Case study: a nanobody against a TNF receptor superfamily member 14-like protein

The target is tumor necrosis factor receptor superfamily member 14-like from Chiloscyllium punctatum, possibly one domain of it.

Target sequence: MSTCPAGQYKHNGLCCPKCQPGYHKHLDCNKKQTTKCSPCGPDEYMDYDNYVNYCLRCSECEKGSNLVRLRACSPRSDTRCGCKPGFYCSVQHSQRCERCREISSCPPGQGVTARGFAL

Starting nanobody, numbered sequentially like the target: QVQLVESGGGLVQAGGSLRLSCAASGFDLKDYHNRWYRQAPGKEREWVAAIDSDDGDTYYADSVKGRFTISRDNAKNTVYLQMNSLKPEDTAVYYCNVKSRDSYSYGGDYWGQGTQVTVSA

Predicted structure:
């Protein structure tokens, strides 16, 4: 078994450098040329060292849920959505907020909860 | 109802092994790009491993390559992270994540609640 050094993957008996975040593999390396990496396209990202032939689609913050963009999508990381000041997370799933409500509308007997942020 | 539930975390001595599980309900894992992330206290979340929805090819961060193995059991709708030769620097909360390649919705990817892994010297 022949394994490649850190930062590389095996292709046709060669160890090829991986593409860094923000890029996807366009062509595998060969004896003459190193791995060809292409930047992720508009509204796409890749957040780890990879050799996939695609990037992932950037998420959008759903307006009807009062989510705002806390961090814009970049080639290296997905959008992060959450609640703006004066709002609290009223629905949370999977370690992130899915709906925000204005604090003045907080139901009786409920306190202000932790603000919802994507992981 | 879509859920991801991680399990298998715990306290282990350096050099030991743990196997994390992430059981999915409400959707089929094979239709998604499955990923593991971890977050140590006070640090940014970092990617650990991925298994591709297309070919089932696996990918690893350099810090875990050769020690960790991601796998998927489609019949059980569960993704696993086998962690061997654990080091104190592997101490973190581990999260499983799935994302459709084509989803624009913020709710179009899912995260579990996390499972704590603590590796003592």
């Amino acid at each position: 078994m022949s394994t490649c050094p850190a930062g590389q993957y095996k292709h046709n008996g060669l160890c090829c450098p991986k593409c860094q975040p923000g890029y996807h593999k366009h062509l595998d390396c060969n004896k003459k040329q190193t791995t060809k990496c292409s930047p992720c396209g508009p509204d796409e990202y890749m957040d780890y060292d990879n050799y996939v032939n695609y990037c992932l689609r950037c998420s959008e913050c759903e307006k009807g849920s009062n989510l705002v963009r806390l961090r814009a999508c970049s080639p290296r990381s997905d959008t992060r959505c959450g609640c703006k000041p004066g709002f609290y997370c009223s629905v949370q799933h999977s370690q992130r907020c899915e709906r925000c409500r204005e604090i003045s509308s907080c139901p009786p007997g409920q306190g202000v909860t932790a603000r919802g942020f994507a992981l | 109802q879509v859920q991801l539930v991680e399990s298998g975390g715990g306290l282990v001595q350096a050099g030991g092994s743990l196997r994390l599980s992430c059981a999915a309900s409400g959707f089929d894992l094979k239709d998604y790009h499955n990923r593991w992330y971890r977050q140590a206290p006070g640090k940014e979340r970092e990617w650990v491993a991925a298994i591709d929805s297309d070919d089932g090819d696996t990918y690893y961060a350099d810090s875990v390559k050769g020690r960790f193995t991601i796998s998927r059991d489609n019949a059980k709708n569960t993704v696993y992270l086998q962690m061997n030769s654990l080091k104190p620097e592997d101490t973190a909360v581990y999260y499983c994540n799935v994302k459709s390649r084509d989803s624009y919705s913020y709710g179009g990817d899912y995260w579990g609640q996390g499972t704590q892994v603590t590796v003592s010297a």

All structures and binding outcomes here were computed from predicted interfaces; none has been measured.

The first design carried Asp52Tyr/Tyr104Ser/Gly107Gln. In the starting nanobody, the baseline, Asp52 in CDR2 hydrogen-bonded to target Tyr54 and lay against it. In CDR3, Tyr104 rested on target Arg57 and paired backbone to backbone with Glu60, while Gly107 had no steady contact. The triple replacement was predicted to impair binding. Its modelled pose was too uncertain for new contacts to be read. One possible reason is the bulk of tyrosine at 52, where a small side chain had met Tyr54.

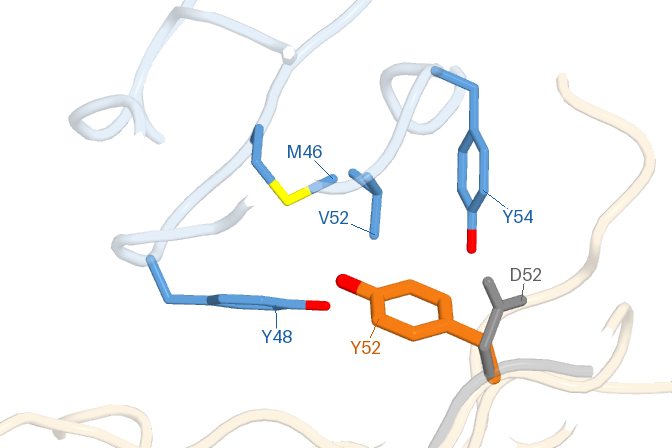
Asp52Tyr on the earlier design's pose, with the old side chain gray, the new one orange and target residues Met46, Tyr48, Val52 and Tyr54 blue. Dashes in these pictures mark polar contacts in a single prediction; the text follows the consensus of the predictions, so the two can differ.

The next design, from the same baseline, combined Thr58Lys/Tyr59Trp/Tyr106Lys. Thr58 in CDR2 made a backbone hydrogen bond to target Tyr51, and neighboring Tyr59 lay against Tyr51 and Val52. In CDR3, Tyr106 touched target Ser59, Cys81 and Arg96, and hydrogen-bonded to the backbones of Glu60 and Cys81. Predicted binding was reduced, and the pose was again unreliable. Lysine at 106 would bring positive charge toward Arg96, a likely but unproven handicap.

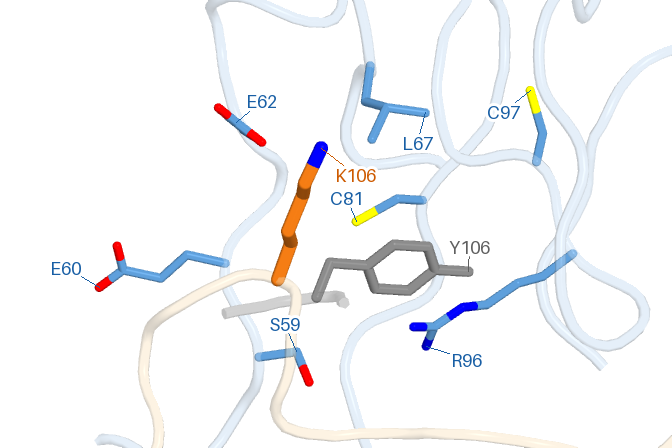
Tyr106Lys on the earlier design's pose, near target residues Ser59, Glu60, Glu62, Leu67, Cys81, Arg96 and Cys97.

Tyr59Asn/Arg101Gly was then tried on the unchanged baseline. Tyr59 had its contacts with target Tyr51 and Val52; Arg101 in CDR3 lay against Tyr54 and paired through its backbone with Arg57. This design came out behind in the prediction, without a dependable pose. Asparagine has no ring to set against Tyr51 and Val52, which may have contributed, though Arg101Gly could equally have mattered.

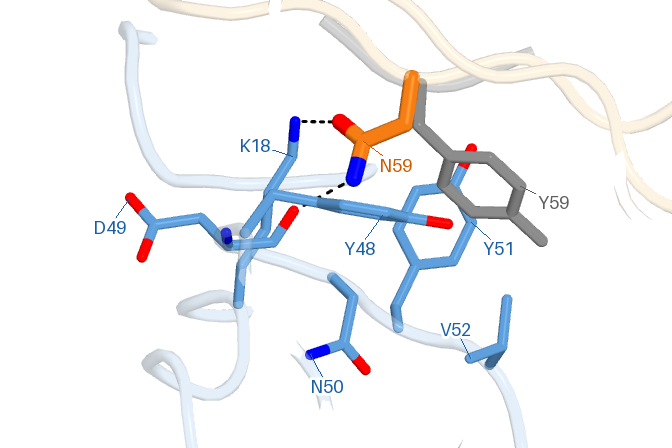
Tyr59Asn beside target residues Lys18, Tyr48, Asp49, Asn50, Tyr51 and Val52.

A further design joined Asp52Ser/Tyr59His/Tyr104Arg, altering the contacts with target Tyr54, with Tyr51 and Val52, and with Arg57 and Glu60 respectively. It was predicted to improve binding, so all three replacements entered the baseline. Ser52 still touched Tyr54, without the hydrogen bond, and His59 kept its place against Tyr51 and Val52. Arg104 had no steady contact. The salt bridge from binder Arg35 to target Asp47 disappeared, as did the hydrogen bond from Tyr37 to Asp47. A less negative binder may suit a target surface that carries Asp43, Glu44, Asp47 and Asp49.

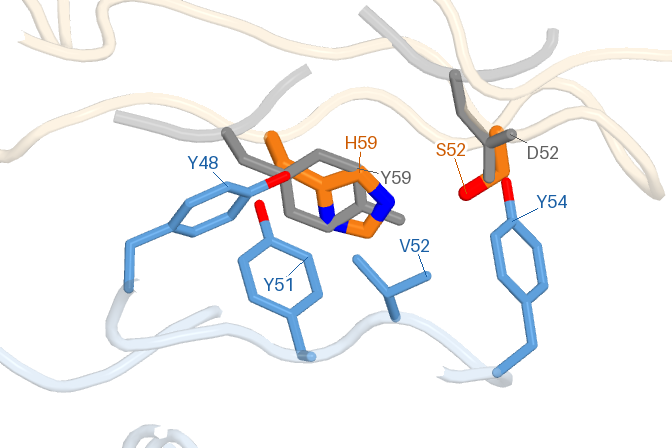
Asp52Ser and Tyr59His beside target residues Tyr48, Tyr51, Val52 and Tyr54.

On this new baseline, the next design carried His59Tyr/Ser105Gly/Tyr106Asp. His59 lay against target Tyr51 and Val52, Ser105 had no steady contact, and Tyr106 now rested on Glu60. The design was inferior by the score. Tyr59 reached more of the target, adding Tyr48 and Asn50, and Gly105 gained a backbone hydrogen bond to Arg57, but Asp106 lost its predecessor's contact. The added contacts do not explain the decline, and no single replacement can be blamed.

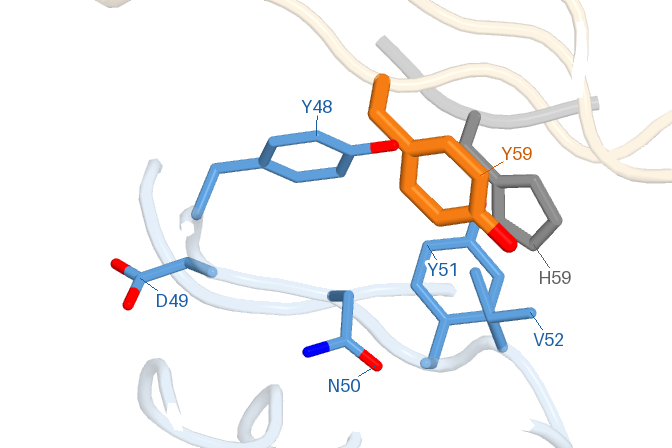
His59Tyr beside target residues Tyr48, Asp49, Asn50, Tyr51 and Val52.

Asp55Gln/Asp102Ser/Ser105Arg came next. Asp55 in CDR2 grazed target Asn53, Asp102 in CDR3 grazed Arg57, and Ser105 had no steady partner. Predicted binding was essentially unchanged, and the baseline stayed as it was. Ser102 settled against Glu44 and Cys55 and gained hydrogen bonds to Cys55 and Arg57, while Gln55 and Arg105 made only slight contacts. Elsewhere, binder Tyr60 lost its backbone bond to Lys18, and Asp62 lost its contacts with Ala6 and Gly7. Gains and losses may have offset one another.

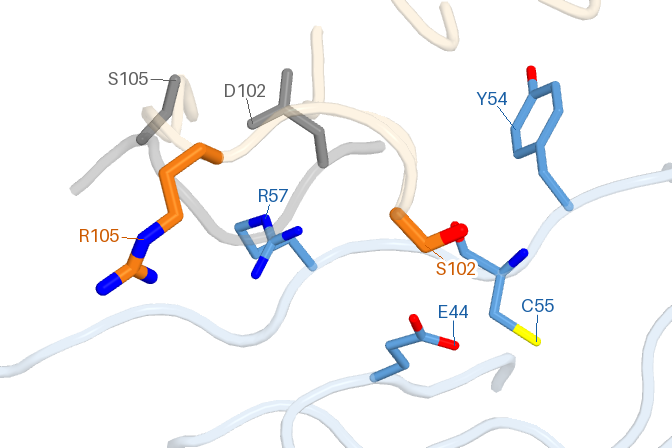
Asp102Ser and Ser105Arg beside target residues Glu44, Tyr54, Cys55 and Arg57.

The following design held Asp102Glu/Arg104Gly/Gly107Tyr. Asp102 brushed target Arg57, Arg104 had no steady contact, and Gly107 brushed Arg96. It was predicted to weaken binding. Glu102 and Gly104 merely grazed Arg57, Tyr107 grazed Glu62, and Tyr106 left Glu60. The large new side chain at 107 apparently found little surface to use in this setting.

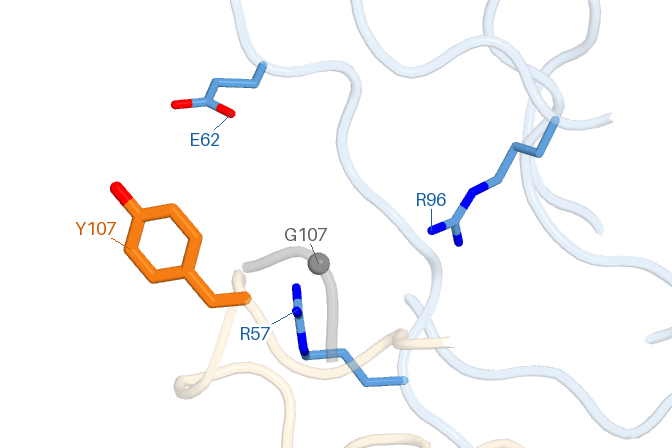
Gly107Tyr beside target residues Arg57, Glu62 and Arg96.

Arg35Met/Arg101Asp/Tyr106Asn was tested against the same baseline. Arg35 in CDR1 lightly touched target Tyr45, Asp47, Tyr48 and Leu56; Arg101 lay against Tyr54 and Tyr106 against Glu60. Predicted binding was reduced. Met35 rested on Leu56 and Asp101 stayed on Tyr54, but Asn106 had no steady contact. Exchanging two positive charges for one neutral and one negative side chain probably suits this acidic region poorly.

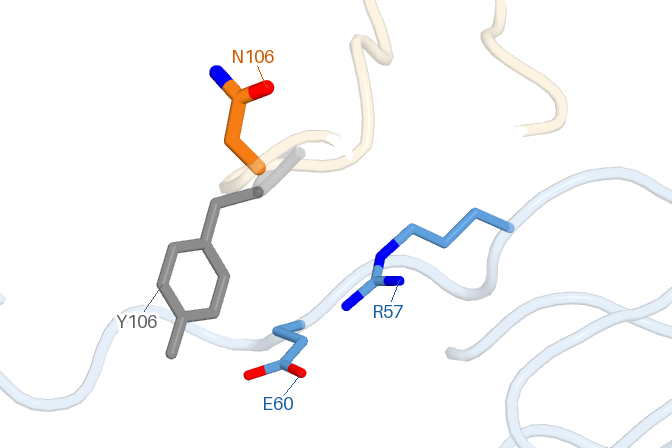
Tyr106Asn beside target residues Arg57 and Glu60.

Another design brought together Arg35His/Ala50Val/Ser53Thr. Besides the light contacts of Arg35, the baseline had Ala50 brushing target Tyr48 and Ser53 making a backbone hydrogen bond to Tyr54, both from CDR2. This design was predicted to impair binding strongly, and its pose could not be trusted. Extra bulk at 50 and 53 may have crowded the loop, but the three effects cannot be separated.

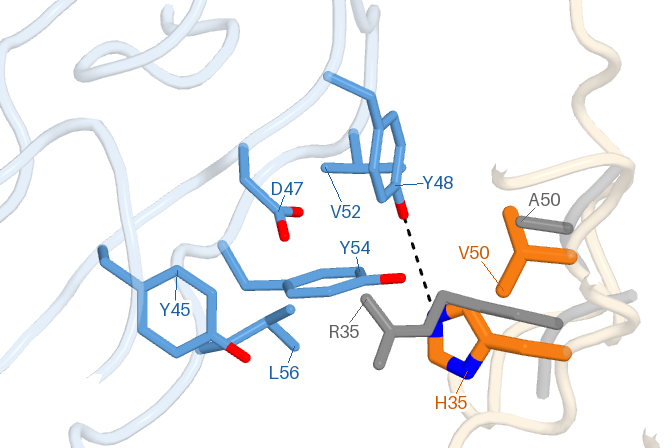
Arg35His and Ala50Val beside target residues Tyr45, Asp47, Tyr48, Val52, Tyr54 and Leu56.

His33Tyr/Tyr110Glu addressed CDR1 and CDR3. His33 hydrogen-bonded to target Tyr48 and Tyr54 and lay against Val52, Tyr54 and Leu56; Tyr110 had no steady contact. The design came out behind in the prediction. Glu110 gained hydrogen bonds to His93 and Ser94, and Arg104 a salt bridge to Asp43. Tyr33, however, lost Tyr54, as did Ser52 and Ser53. The larger tyrosine may have pushed the binder away from that residue.

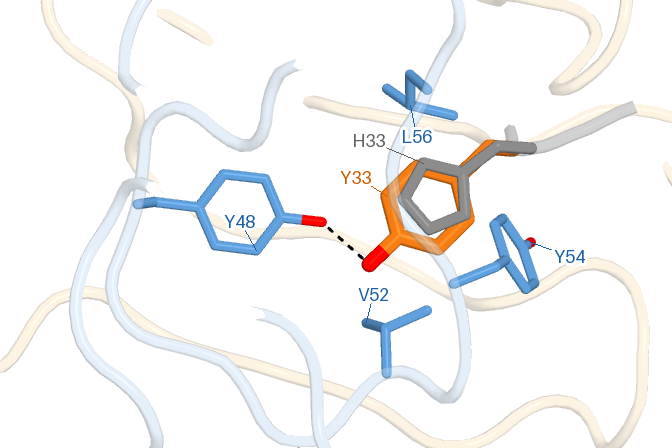
His33Tyr beside target residues Tyr48, Val52, Tyr54 and Leu56.

Next came Asp55Glu/Arg101Lys/Ser105Trp, still on the same baseline. Asp55 grazed target Asn53, Arg101 lay against Tyr54, and Ser105 had no steady contact. Predicted binding was greatly reduced, with no trustworthy pose. Tryptophan is large and mostly nonpolar, and may have been hard to place at 105, though the other replacements remain possible causes.

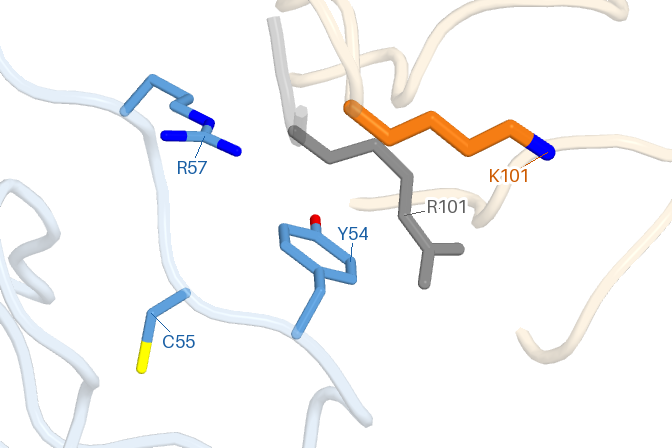
Arg101Lys beside target residues Tyr54, Cys55 and Arg57.

Tyr106Asp/Gly107Glu changed two CDR3 neighbors, the first resting on target Glu60 and the second brushing Arg96. This design came out ahead in the prediction, and both replacements joined the baseline. Asp106 only grazed Arg57, but Glu107 lay against Arg57, Ser59 and Glu60 and hydrogen-bonded to the backbone of Glu60. Ser103 also gained hydrogen bonds to Glu44. Attraction between the new acids and Arg57 may have outweighed the repulsion between Glu107 and Glu60.

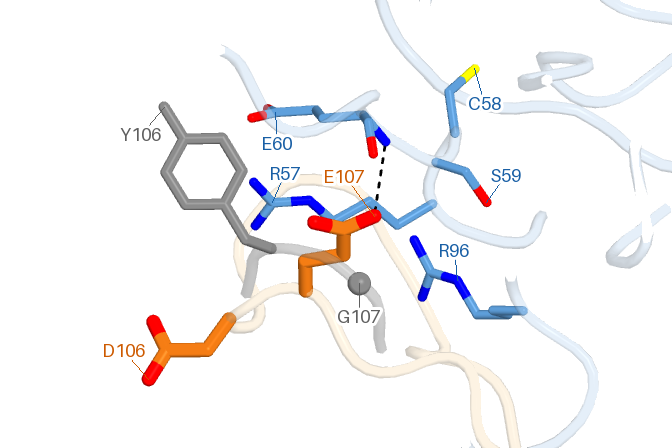
Tyr106Asp and Gly107Glu, with the old binder laid onto the new pose, beside target residues Arg57, Cys58, Ser59, Glu60 and Arg96.

From this updated baseline, a design was built with His33Glu/Asp57Asn. His33 retained its hydrogen bonds to target Tyr48 and Tyr54 and its contacts with Val52, Tyr54 and Leu56; Asp57 in CDR2 had no steady contact. The pair was predicted to weaken binding markedly. Glu33 kept both hydrogen bonds but lost Val52, while Asn57 only grazed Tyr51. Arg35 and Tyr37 regained Asp47, yet Lys99 lost its bond to the backbone of Arg57. A negative charge among mainly aromatic and nonpolar neighbors is a plausible cause.

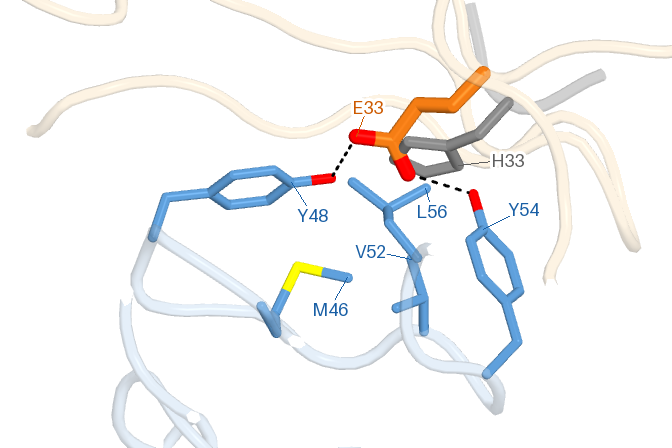
His33Glu beside target residues Met46, Tyr48, Val52, Tyr54 and Leu56.

Arg101Asp/Asp102Leu followed. Arg101 lay against target Tyr54, and Asp102 sat close to the like charge of Glu44. The design was inferior by the score. Asp101 held its place on Tyr54 and Leu102 rested on Glu44 and Arg57, but Ser103 lost its hydrogen bonds to Glu44. Leucine offers charged neighbors no polar partner, which may have counted against it.

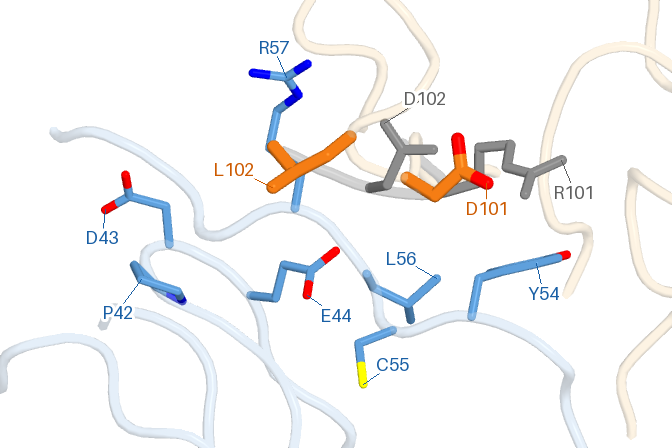
Arg101Asp and Asp102Leu beside target residues Pro42, Asp43, Glu44, Tyr54, Cys55, Leu56 and Arg57.

Asp55Glu/Arg101Asp was also made from that baseline, in which Asp55 had no steady contact and Arg101 lay against target Tyr54. Predicted binding fell sharply. Glu55 remained without a steady partner and Asp101 stayed on Tyr54. His33 lost Val52, Tyr60 lost Lys18, and Asp62 lost Ala6. These modest shifts do not account for so large a decline.

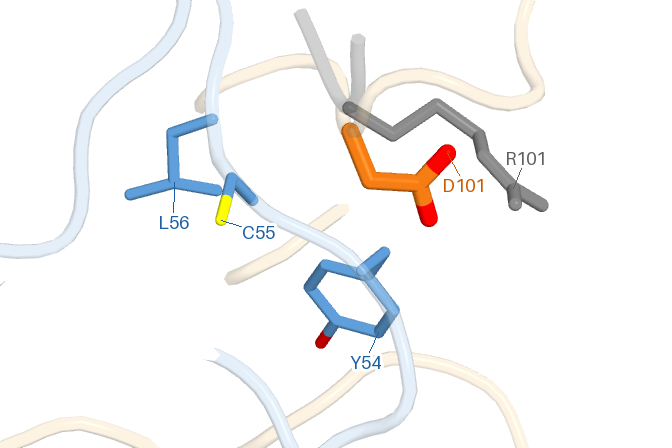
Arg101Asp beside target residues Tyr54, Cys55 and Leu56.

Arg101Ser/Asp102Gly/Glu107Tyr altered three CDR3 positions: Arg101 on target Tyr54, Asp102 near Glu44, and Glu107 against Arg57, Ser59 and Glu60. It was predicted to strengthen binding, and the three replacements were carried forward. Ser101 still touched Tyr54. Gly102 formed backbone hydrogen bonds with Cys55 and Arg57, and Tyr107 hydrogen-bonded to Asp43 while resting on Arg57 and Glu60. The hydrogen bonds of Ser103 to Glu44 were lost. Relief of like charges near Glu44 and Glu60 probably helped.

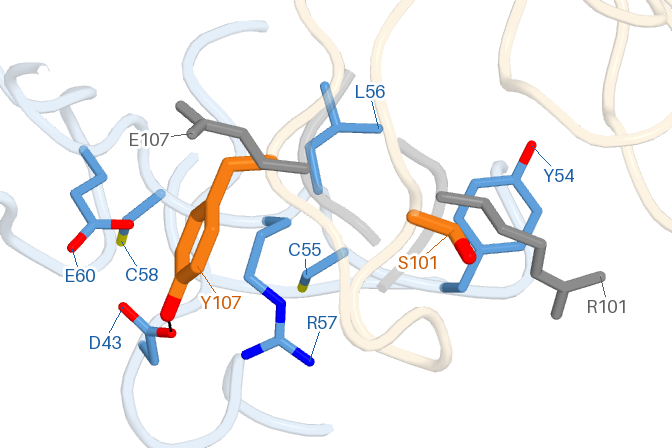
Arg101Ser and Glu107Tyr beside target residues Asp43, Tyr54, Cys55, Leu56, Arg57, Cys58 and Glu60.

The last design put His33Glu/Gly102Leu/Tyr107Glu on that baseline. At stake were the contacts of His33 with target Tyr48, Val52, Tyr54 and Leu56, the backbone bonds of Gly102, and the contacts of Tyr107 with Asp43, Arg57 and Glu60. Predicted binding was much reduced. Glu33 kept its hydrogen bonds but lost Val52, Leu102 had no steady contact, and Glu107 only grazed Arg57. The lost CDR3 contacts offer a likely, though shared, explanation.

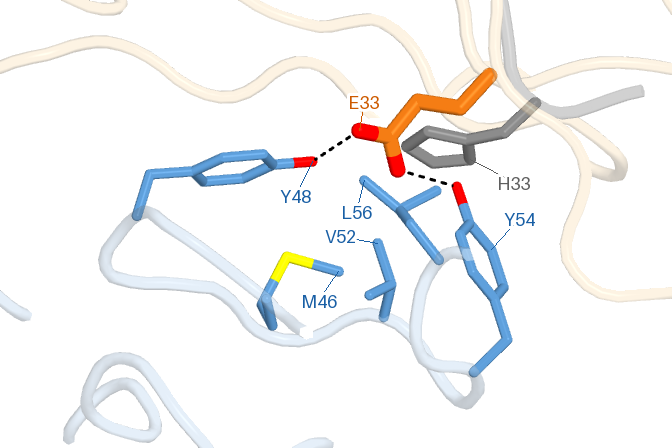
His33Glu beside target residues Met46, Tyr48, Val52, Tyr54 and Leu56.

The best design was therefore the baseline entering that last comparison. It differs from the start by Asp52Ser/Tyr59His/Arg101Ser/Asp102Gly/Tyr104Arg/Tyr106Asp/Gly107Tyr and is predicted to bind far better, with moderate confidence in its modelled interface.

Final sequence: QVQLVESGGGLVQAGGSLRLSCAASGFDLKDYHNRWYRQAPGKEREWVAAISSDDGDTHYADSVKGRFTISRDNAKNTVYLQMNSLKPEDTAVYYCNVKSSGSRSDYGDYWGQGTQVTVSA

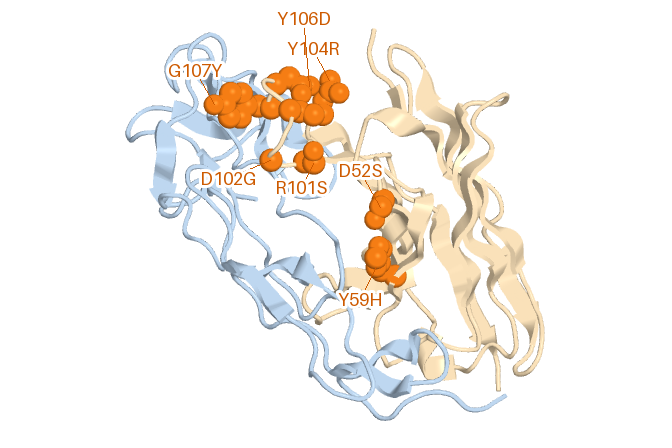
The whole final complex, with the target pale blue, the binder pale orange and the side chains that differ from the start shown as orange spheres.

For this target, the predictions favor a binder that meets the Tyr48, Tyr51, Val52 and Tyr54 surface with modest, mostly uncharged side chains. Histidine at 33 is the best supported: tyrosine and glutamate there appeared only in weaker designs, although always with other replacements. At 52, serine fared better than aspartate or tyrosine within its sets. At 59, histidine keeps a ring against Tyr51 and Val52; tryptophan and asparagine came in losing sets, as did a return to tyrosine.

In CDR3, Lys99 was never varied, but its modelled salt bridge to target Asp78 makes it worth keeping. Position 102 seems to want a small residue: glycine came in an improved set and serine in a neutral one, while leucine appeared twice in weaker designs. Serine at 101 is favored over aspartate, which recurred in losing sets. Arginine at 104 is favored over tyrosine, serine or glycine, though its direct contacts are few. Position 107 depends on its surroundings: tyrosine accompanied both a loss and a gain, and is best supported beside Gly102 and Asp106. Aspartate at 106 is similarly dependent on context.

The main things to avoid are glutamate at 33, leucine at 102 and added negative charge facing Glu44. Glutamate at 55 also deserves caution, since both designs containing it fell far behind for reasons the contacts do not show. Because replacements were always made together, these remain preferences for combinations, not proven effects of single residues.